The target is a deazaflavin-dependent nitroreductase from Chloroflexota, possibly one domain of a longer protein. Enzymes of this family are named for the deazaflavin cofactor they use. The binder is a nanobody, a single antibody domain that reaches its target mainly through three loops, CDR1, CDR2 and CDR3. Residues are numbered sequentially along each chain.

Target sequence: MTRSNSQPFTRWHVVLLKFLRKLITTTNIGLLRISRGRLGNSFLGVPVLLLTTTGRKSGQPRTQPLYFLESDSQLILVASNAGTAQDPSWLLNLCAQPIVTVNVRGQTRQMKGHVASPEEKAVLWPQLTQLFPQWQMMEDRSGRAFKVVVLESLN

Starting nanobody sequence: QVQLQESGGGLVQAGGSLRLSCAASGSISDFDFVGWYRQAPGKQRELVAHSFSDGDTRYADSVKGRFTISRDNAKNTVYLQMNSLKPEDTAVYYCNAEIMVRDPLFISYWGQGTQVTVSS

Predicted structure:
Amino acid sequence: MTRSNSQPFTRWHVVLLKFLRKLITTTNIGLLRISRGRLGNSFLGVPVLLLTTTGRKSGQPRTQPLYFLESDSQLILVASNAGTAQDPSWLLNLCAQPIVTVNVRGQTRQMKGHVASPEEKAVLWPQLTQLFPQWQMMEDRSGRAFKVVVLESLN
Amino acid sequence: QVQLQESGGGLVQAGGSLRLSCAASGSISDFDFVGWYRQAPGKQRELVAHSFSDGDTRYADSVKGRFTISRDNAKNTVYLQMNSLKPEDTAVYYCNAEIMVRDPLFISYWGQGTQVTVSS
Repeated sequence: MTRSNSQPFTRWHVVLLKFLRKLITTTNIGLLRISRGRLGNSFLGVPVLLLTTTGRKSGQPRTQPLYFLESDSQLILVASNAGTAQDPSWLLNLCAQPIVTVNVRGQTRQMKGHVASPEEKAVLWPQLTQLFPQWQMMEDRSGRAFKVVVLESLN
Repeated sequence: QVQLQESGGGLVQAGGSLRLSCAASGSISDFDFVGWYRQAPGKQRELVAHSFSDGDTRYADSVKGRFTISRDNAKNTVYLQMNSLKPEDTAVYYCNAEIMVRDPLFISYWGQGTQVTVSS
């Protein structure tokens, strides 16, 4: 079930939302880096981490904020890519180089990621959809099963 | 204000065709996702077809091969071509458009719906 808004809206409302989406992403990265984790470690009350992967074509670091679920000592990510049929670039980068950099609550460390097996996903998916029911709806619409990534400490 | 307005519904015999239109007062290219849902009496609203911003399309199994979603960005209109209609396709059809705030959060906008009735 999607959360809906049936009210009329203006073109400026849509343009403004897209602008704010870019600003929120840029601001979130900057706040976490400048404040050393004091600011920008959550969005709408849900924790956000910064994931840095190695671009598989460019070799350059690629950083984006993602919602995550903390389970035991692991950090759990969903490769939803806005519900499109394509996996996100960060997943492809992670599959090519599983050692990634993570900033959680201002602490930067390296972690190793793997794509969850179907058995692991079956255990994690109820917890993930309790956090965001939208992940189930988006998966149903996308025509693919979203991959779930488990990040573990390297020690 | 940007609004979504459906048209093209009506009564049609089984085996017939209809083309639904959804006109937006703004630009449909501004949305991350557009699609069609339907709701039959006593049932929950269900996805019929959707079109992603990257051009990919998806259909419910019950309509695959019979229905086609398409866009005309110049006219700010989304279409649903419905062929080989069956009585079980009878429903109110709704146009939907969405803006992603931060994956997986989005805002959905809906039209008011257009009735499609397929007689046997």

The site on the target combines helix residues, among them V14, L17, K18, R21, M138 and R141, with loop residues such as F9, F43, Y67, A82 and F132. Two features stand out: positive charge, from R21, K18 and R141, and a greasy, partly aromatic area around F43, P65, Y67, F132, W135 and M138. In the starting design, binder D30 and D32 in CDR1 form salt bridges with target R11 and R21, and E98 in CDR3 forms one with R141. The tip of CDR3, from R102 to F106, covers the greasy area, while R58 in CDR2 rests against S142 and G143.

The structures here are computed models, and every verdict on binding comes from a predicted interface score, not a measurement. Each design is compared with the best design so far, and its substitutions are carried forward only if predicted binding improves.

The first design changes one CDR3 residue, L105Y. Note on L105Y: predicted binding goes down, and by a wide margin. In the starting design, L105 packs against target F132 and Q134. The model cannot place Y105 with confidence, so its new contacts are unknown. Tyrosine is larger than leucine and carries a polar hydroxyl, which may suit this greasy spot less well. L105 stays.

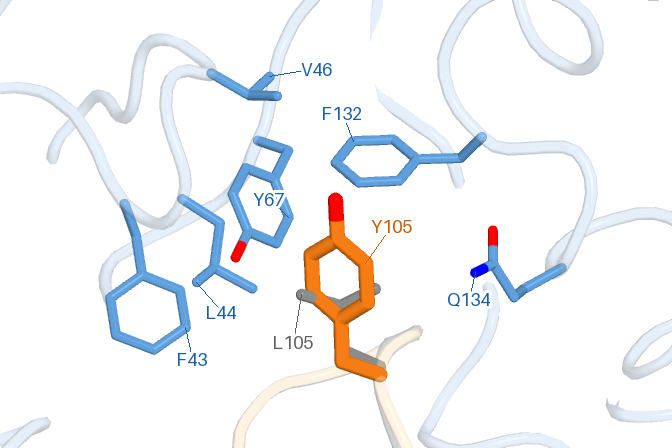
L105Y, with the old side chain in gray, the new one in orange and target residues including F132, Q134 and Y67 in blue. In every panel, a dashed line is a polar contact in that particular model; the text follows the consensus of the predictions, so the two can differ.

The next design is V101I, also in CDR3. The V101I variant of the binder gains affinity, according to the prediction. V101 makes only marginal contact with target R21, whereas I101 packs against L17. Isoleucine is the larger hydrophobic residue, and the extra greasy surface probably helps beside a leucine. I101 is carried forward.

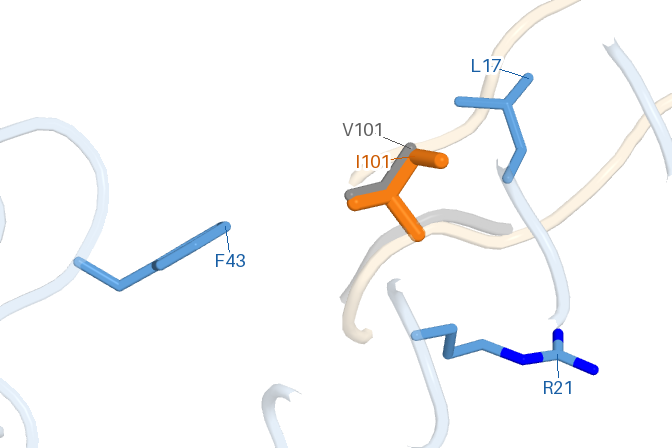
V101I beside target residues L17, R21 and F43.

M100F comes next, one position earlier in the loop. The thing to know about M100F is that it is predicted to leave the interaction with the target about as it was. M100 makes a backbone hydrogen bond to R21 and packs on A82. F100 keeps both and adds M138, while neighboring D103 gains contact with A82. One hydrophobic side chain replaces another, which may be why little changes, though the added contacts bring no predicted benefit. M100 is kept.

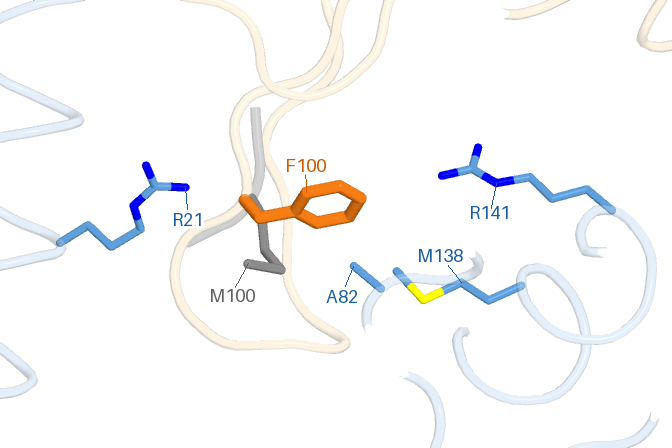
M100F near target residues R21, A82, M138 and R141.

R58H moves to CDR2. According to the structural model, R58H decreases binding to the target, and the predicted loss is large. R58 lies along S142 and G143, at the end of the helix that carries R141. H58 has no reliable position in the model. Histidine is shorter than arginine and often uncharged, so it may not replace arginine's reach. R58 stays.

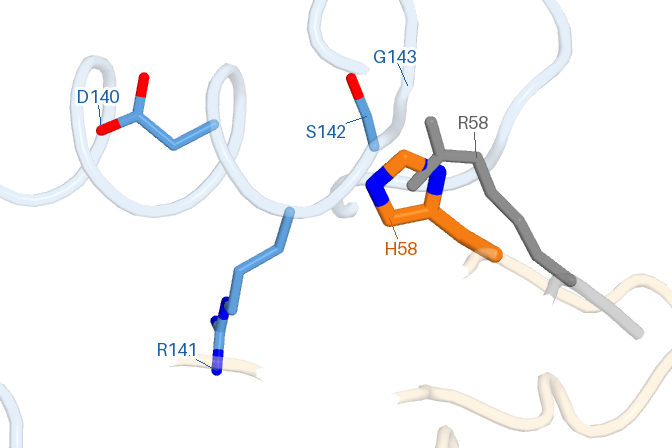
R58H near target residues D140, R141, S142 and G143.

The next design pairs F33Y in CDR1 with I101L in CDR3. Note on F33Y + I101L: predicted binding goes up. Y33 still packs on R141, as F33 did, now with a hydroxyl beside a charged, polar residue. L101 touches L17 and R21 only lightly, less than I101 touched L17. Elsewhere, D56 gains a hydrogen bond to the backbone of A85, M100 reaches M138 and Y109 reaches F9, while Q1 loses its bond to T10. The two substitutions arrive together, so neither can be credited alone. Both are carried forward.

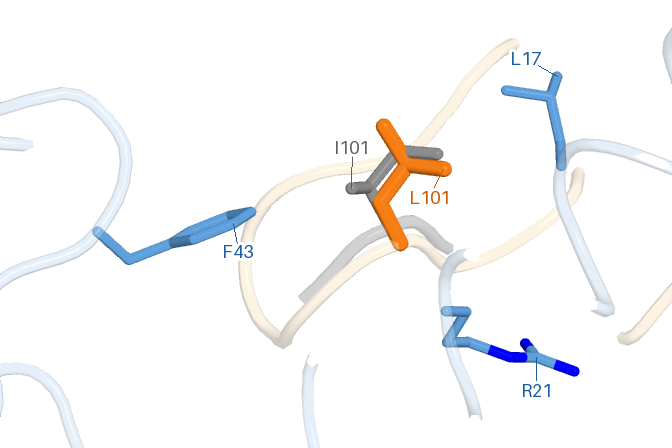
I101L, one of the two substitutions in this design, beside target residues L17, R21 and F43.

P104I alters the tip of CDR3. The P104I variant of the binder loses affinity, and the predicted drop is large. P104 sits among Y67, F132, Q134, W135 and M138. I104 keeps Y67 but otherwise turns to V48, P65 and L66, and R102 loses its hydrogen bond to N28. Both residues are hydrophobic, so greasiness alone is not enough here; the lost contacts with F132, W135 and M138 probably matter. P104 stays.

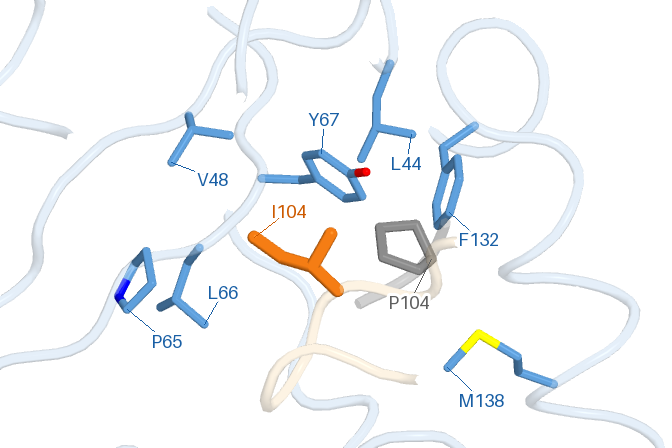
P104I among target residues including V48, P65, L66, Y67, F132 and M138.

R58Y + Y109T changes CDR2 and the end of CDR3 together. The thing to know about R58Y + Y109T is that it is predicted to weaken the interaction with the target severely. In the best design so far, R58 hydrogen-bonds to the backbone of R141 and packs on S142 and G143, while Y109 packs on F9. Neither replacement is placed with confidence. The loss cannot be divided between them, but R58H alone also fell sharply, so the change at 58 is a likely contributor. Neither is kept.

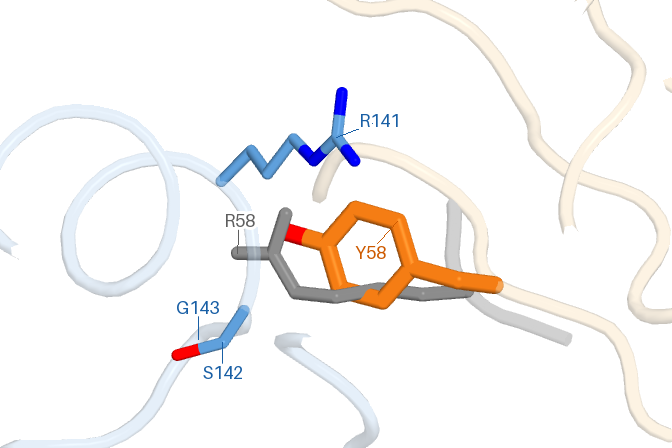
R58Y, laid onto the earlier design's pose, near target residues R141, S142 and G143.

Y33F + R102L joins a CDR1 change to one in CDR3. According to the structural model, Y33F + R102L decreases binding to the target. F33 leaves R141 for A82, and D56 loses its bond to the backbone of A85. R102 had a hydrogen bond to N28 and packed on P65 and Y67; L102 packs on I24 and Y67. Losing a polar hydroxyl near R141 could be costly, but this design alone cannot show which substitution does the harm. Both are dropped.

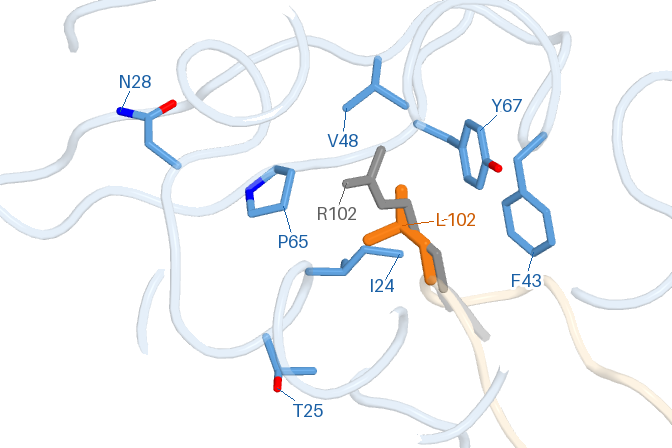
R102L, one of the two substitutions in this design, near target residues including I24, N28, P65 and Y67.

D32W returns to CDR1. Note on D32W: predicted binding goes down. D32 forms a salt bridge with R21; W32 packs on A82 instead. The whole pose shifts, and D30 and I99 both lose contact with V14. Trading a negative charge for a neutral aromatic ring gives up the attraction to R21, the likeliest reason for the loss. D32 stays.

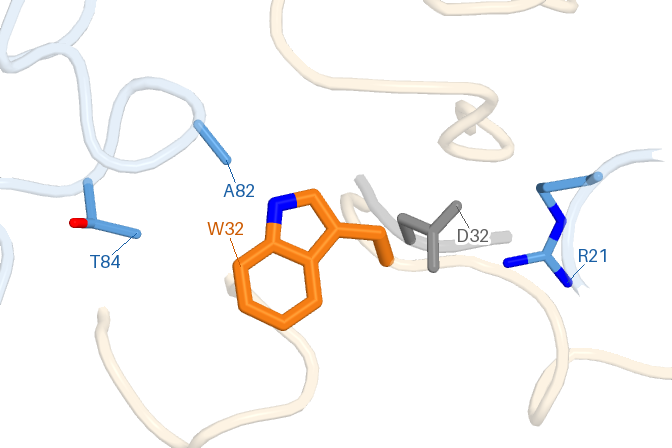
D32W near target residues R21, A82 and T84.

R102Y + I107V makes two changes in CDR3. The R102Y + I107V variant of the binder loses affinity, by prediction. Y102 keeps the hydrogen bond to N28 and the packing on P65 and Y67, and adds I24 and F43. V107 packs on L17, which I107 only grazed. These local gains do not explain the result. Losses elsewhere may: M100 no longer reaches M138, and D103 gives up its bond to the backbone of N81. Neither change is kept.

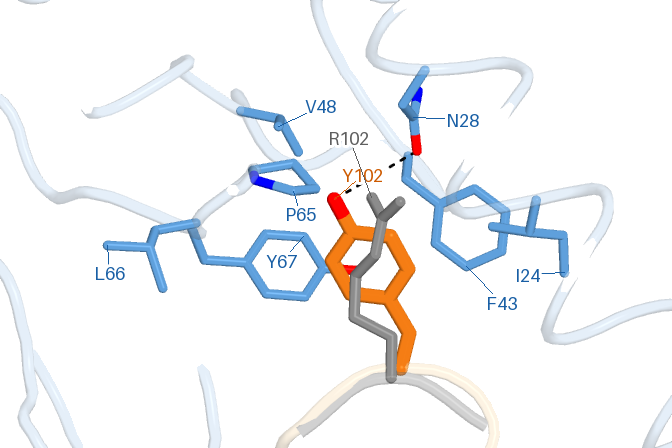
R102Y, one of the two substitutions in this design, among target residues including I24, N28, F43, P65 and Y67.

Y33L tests CDR1 again, this time alone. The thing to know about Y33L is that it is predicted to weaken the interaction with the target greatly. Y33 packs on R141, but L33 holds no stable contact. D56 again loses its bond to A85, and M100 loses M138. Leucine has neither an aromatic ring nor a hydroxyl to offer the arginine, which probably accounts for much of the drop. Y33 stays.

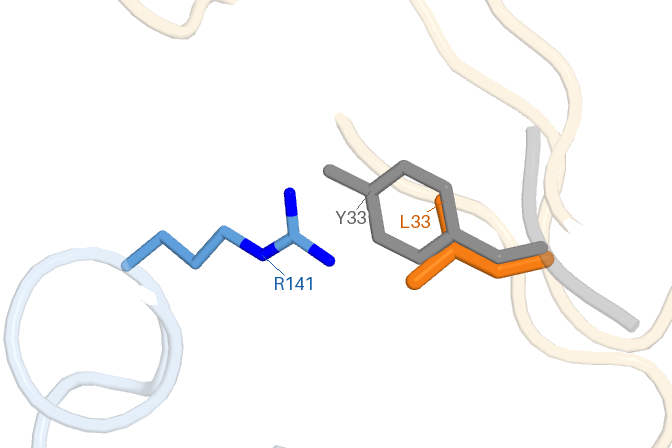
Y33L beside target residue R141.

M100W puts the largest side chain at a position already tested with phenylalanine. According to the structural model, M100W decreases binding to the target. W100 keeps the backbone hydrogen bond to R21 and the packing on A82, but not the contact with M138. Q1 and L105 gain contacts, while Y109 loses F9. Tryptophan's bulk may be more than this spot accommodates. M100 stays.

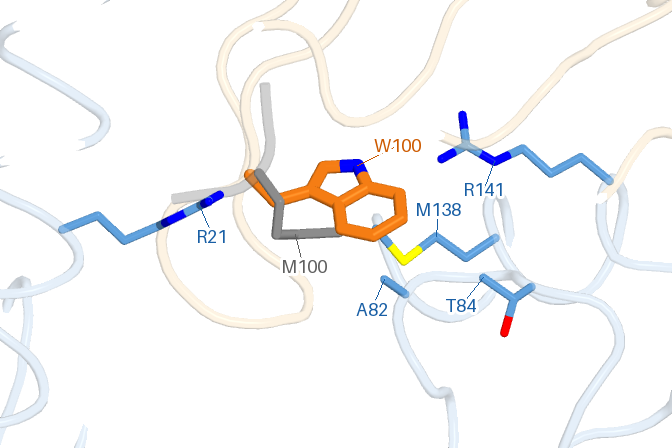
M100W near target residues R21, A82, T84, M138 and R141.

G26S + R102K combines a CDR1 change with one in CDR3. Note on G26S + R102K: predicted binding goes down, and steeply. G26 only brushes R11, while R102 bonds to N28 and packs on P65 and Y67. Neither new side chain is placed with confidence, so the contacts cannot explain the fall or assign it to one change. Lysine does keep arginine's positive charge, so charge alone does not rescue this design. Both are dropped.

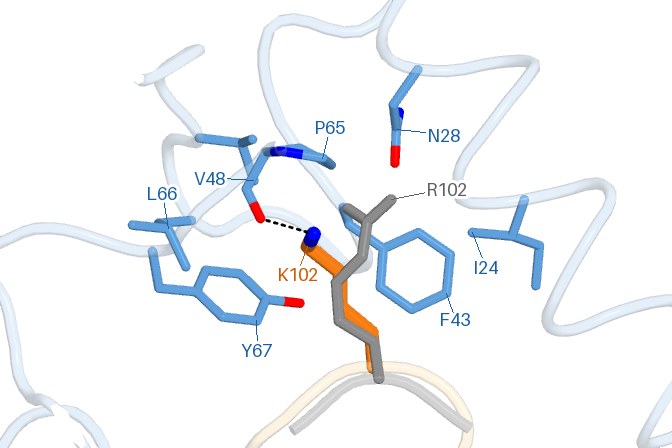
R102K, one of the two substitutions in this design, near target residues including N28, F43, P65 and Y67.

R102E + S108G also works within CDR3. The R102E + S108G variant of the binder loses affinity, again as a prediction. E102 hydrogen-bonds to Y67 and packs on it and I24, but loses N28 and P65. S108 barely met N5, and G108 has no stable contact. D103 also loses its bond to the backbone of N81. A negative charge in largely greasy surroundings may be unfavorable, though the two changes are not separated. Neither is kept.

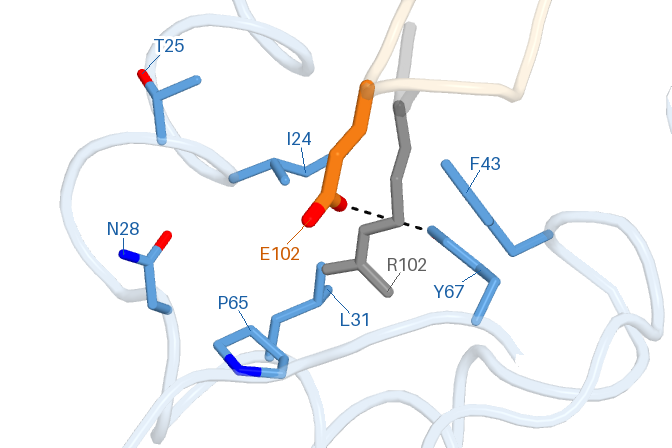
R102E, one of the two substitutions in this design, near target residues including I24, N28, P65 and Y67.

Y33S + H50F changes two residues that face R141. The thing to know about Y33S + H50F is that it is predicted to weaken the interaction with the target. F50 still packs on R141, as H50 did, but S33 has no lasting contact. D56 loses its bond to A85, and P104 loses Q134. Serine keeps a hydroxyl but lacks the ring and reach of tyrosine, a plausible cause, though the effect of H50F is not isolated. Both are dropped.

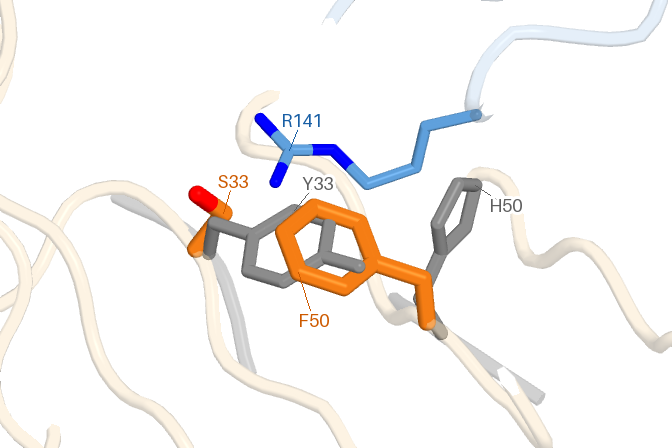
Y33S and H50F beside target residue R141.

R102L now appears by itself, with Y33 left in place. According to the structural model, R102L increases binding to the target. The hydrogen bond to N28 is gone, but L102 packs on F43, V48, P65 and Y67, and L105 gains Y67. A hydrophobic side chain suits these neighbors, which likely outweighs the lost bond. The comparison also casts light on Y33F + R102L: because R102L alone is favorable, Y33F is the probable source of that design's loss. L102 is carried forward.

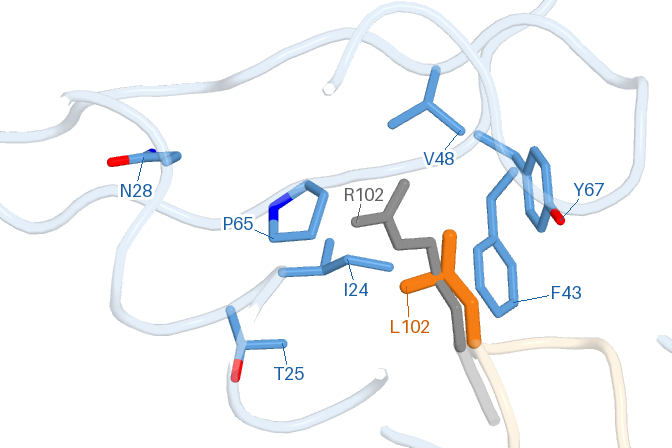
R102L among target residues including N28, F43, V48, P65 and Y67.

D103Q + F106Q places two glutamines in CDR3. Note on D103Q + F106Q: predicted binding goes down by a large amount. D103 hydrogen-bonds to S80 and to the backbone of N81 and A82, while F106 packs on Q134, M137 and M138. Neither glutamine is placed with confidence. One substitution removes a charge and the other an aromatic ring from a greasy patch; either loss could hurt, and their shares are unknown. D103 and F106 stay.

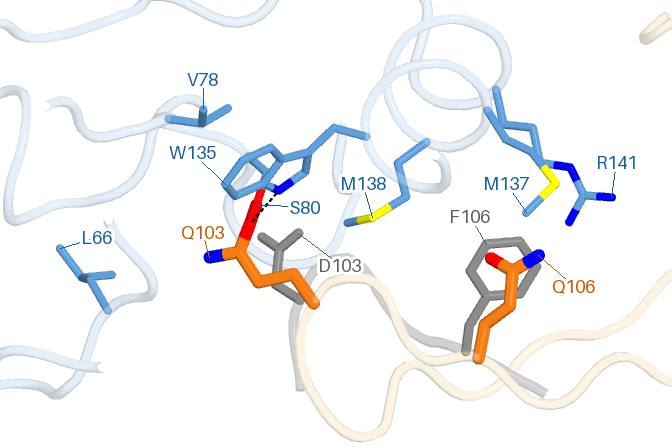
D103Q and F106Q near target residues including S80, W135, M137 and M138.

L102Y revisits position 102. The L102Y variant of the binder loses affinity, and the predicted loss is large. Y102 still packs on F43, P65 and Y67, missing only V48. That small difference does not fully explain so large a drop; tyrosine's greater size and polar hydroxyl may fit less well. L102 stays.

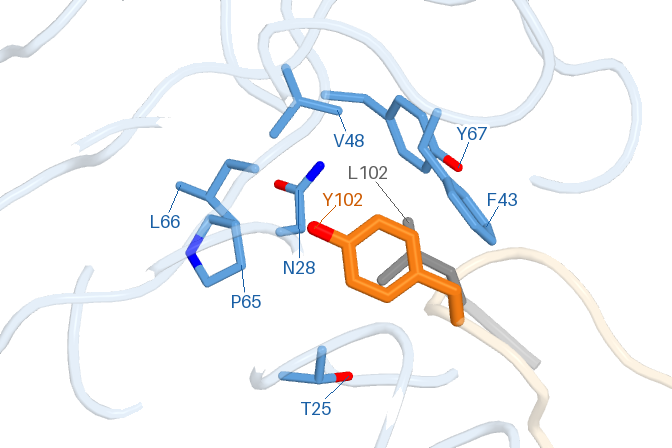
L102Y among target residues including F43, V48, P65 and Y67.

The overall best is therefore the design completed by R102L. It differs from the starting nanobody by F33Y, V101L and R102L, and its predicted binding is far better.

Final nanobody sequence: QVQLQESGGGLVQAGGSLRLSCAASGSISDFDYVGWYRQAPGKQRELVAHSFSDGDTRYADSVKGRFTISRDNAKNTVYLQMNSLKPEDTAVYYCNAEIMLLDPLFISYWGQGTQVTVSS

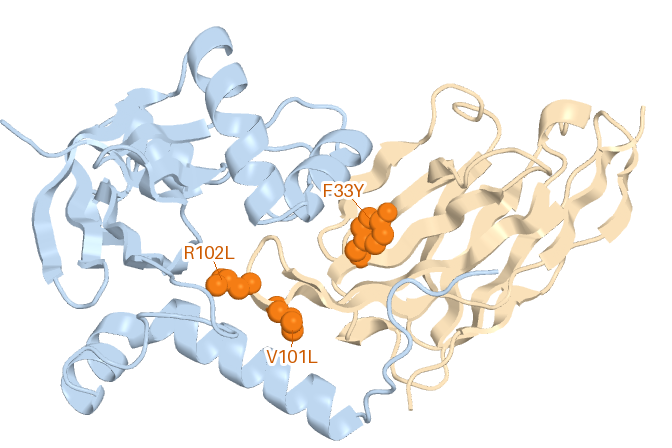
The whole final complex, with the target in pale blue, the binder in pale orange and the changed side chains F33Y, V101L and R102L as orange spheres.

What the predictions favor for this target is a binder that answers its positive charge and fills its greasy area. Acidic side chains suit the first task: in the final model D30 pairs with K18, D32 with R21 and E98 with R141, and replacing D32 with tryptophan is unfavorable. Position 33 favors tyrosine, which packs on and hydrogen-bonds to R141; leucine does badly there, and phenylalanine and serine also appear in weaker designs, though alongside other changes. Position 58 favors arginine, which lies along R141, S142 and G143, and the shorter histidine is a poor substitute.

In CDR3, the predictions favor compact hydrophobic residues. Leucine at 102 sits well among F43, V48, P65 and Y67, whereas tyrosine there is costly; lysine and glutamate also fare poorly, but only in paired designs. Position 101 gains from a larger aliphatic residue than valine, although leucine's advantage over isoleucine is not isolated. Proline at 104 and leucine at 105 are best left alone, and methionine at 100 tolerates phenylalanine but not tryptophan. D103 and F106 look worth keeping, for hydrogen bonds around S80 to A82 and for packing on M137 and M138, though they were changed only together. Above all, added contacts are not a guarantee: a larger side chain can touch more of this target and still be predicted to bind it less well.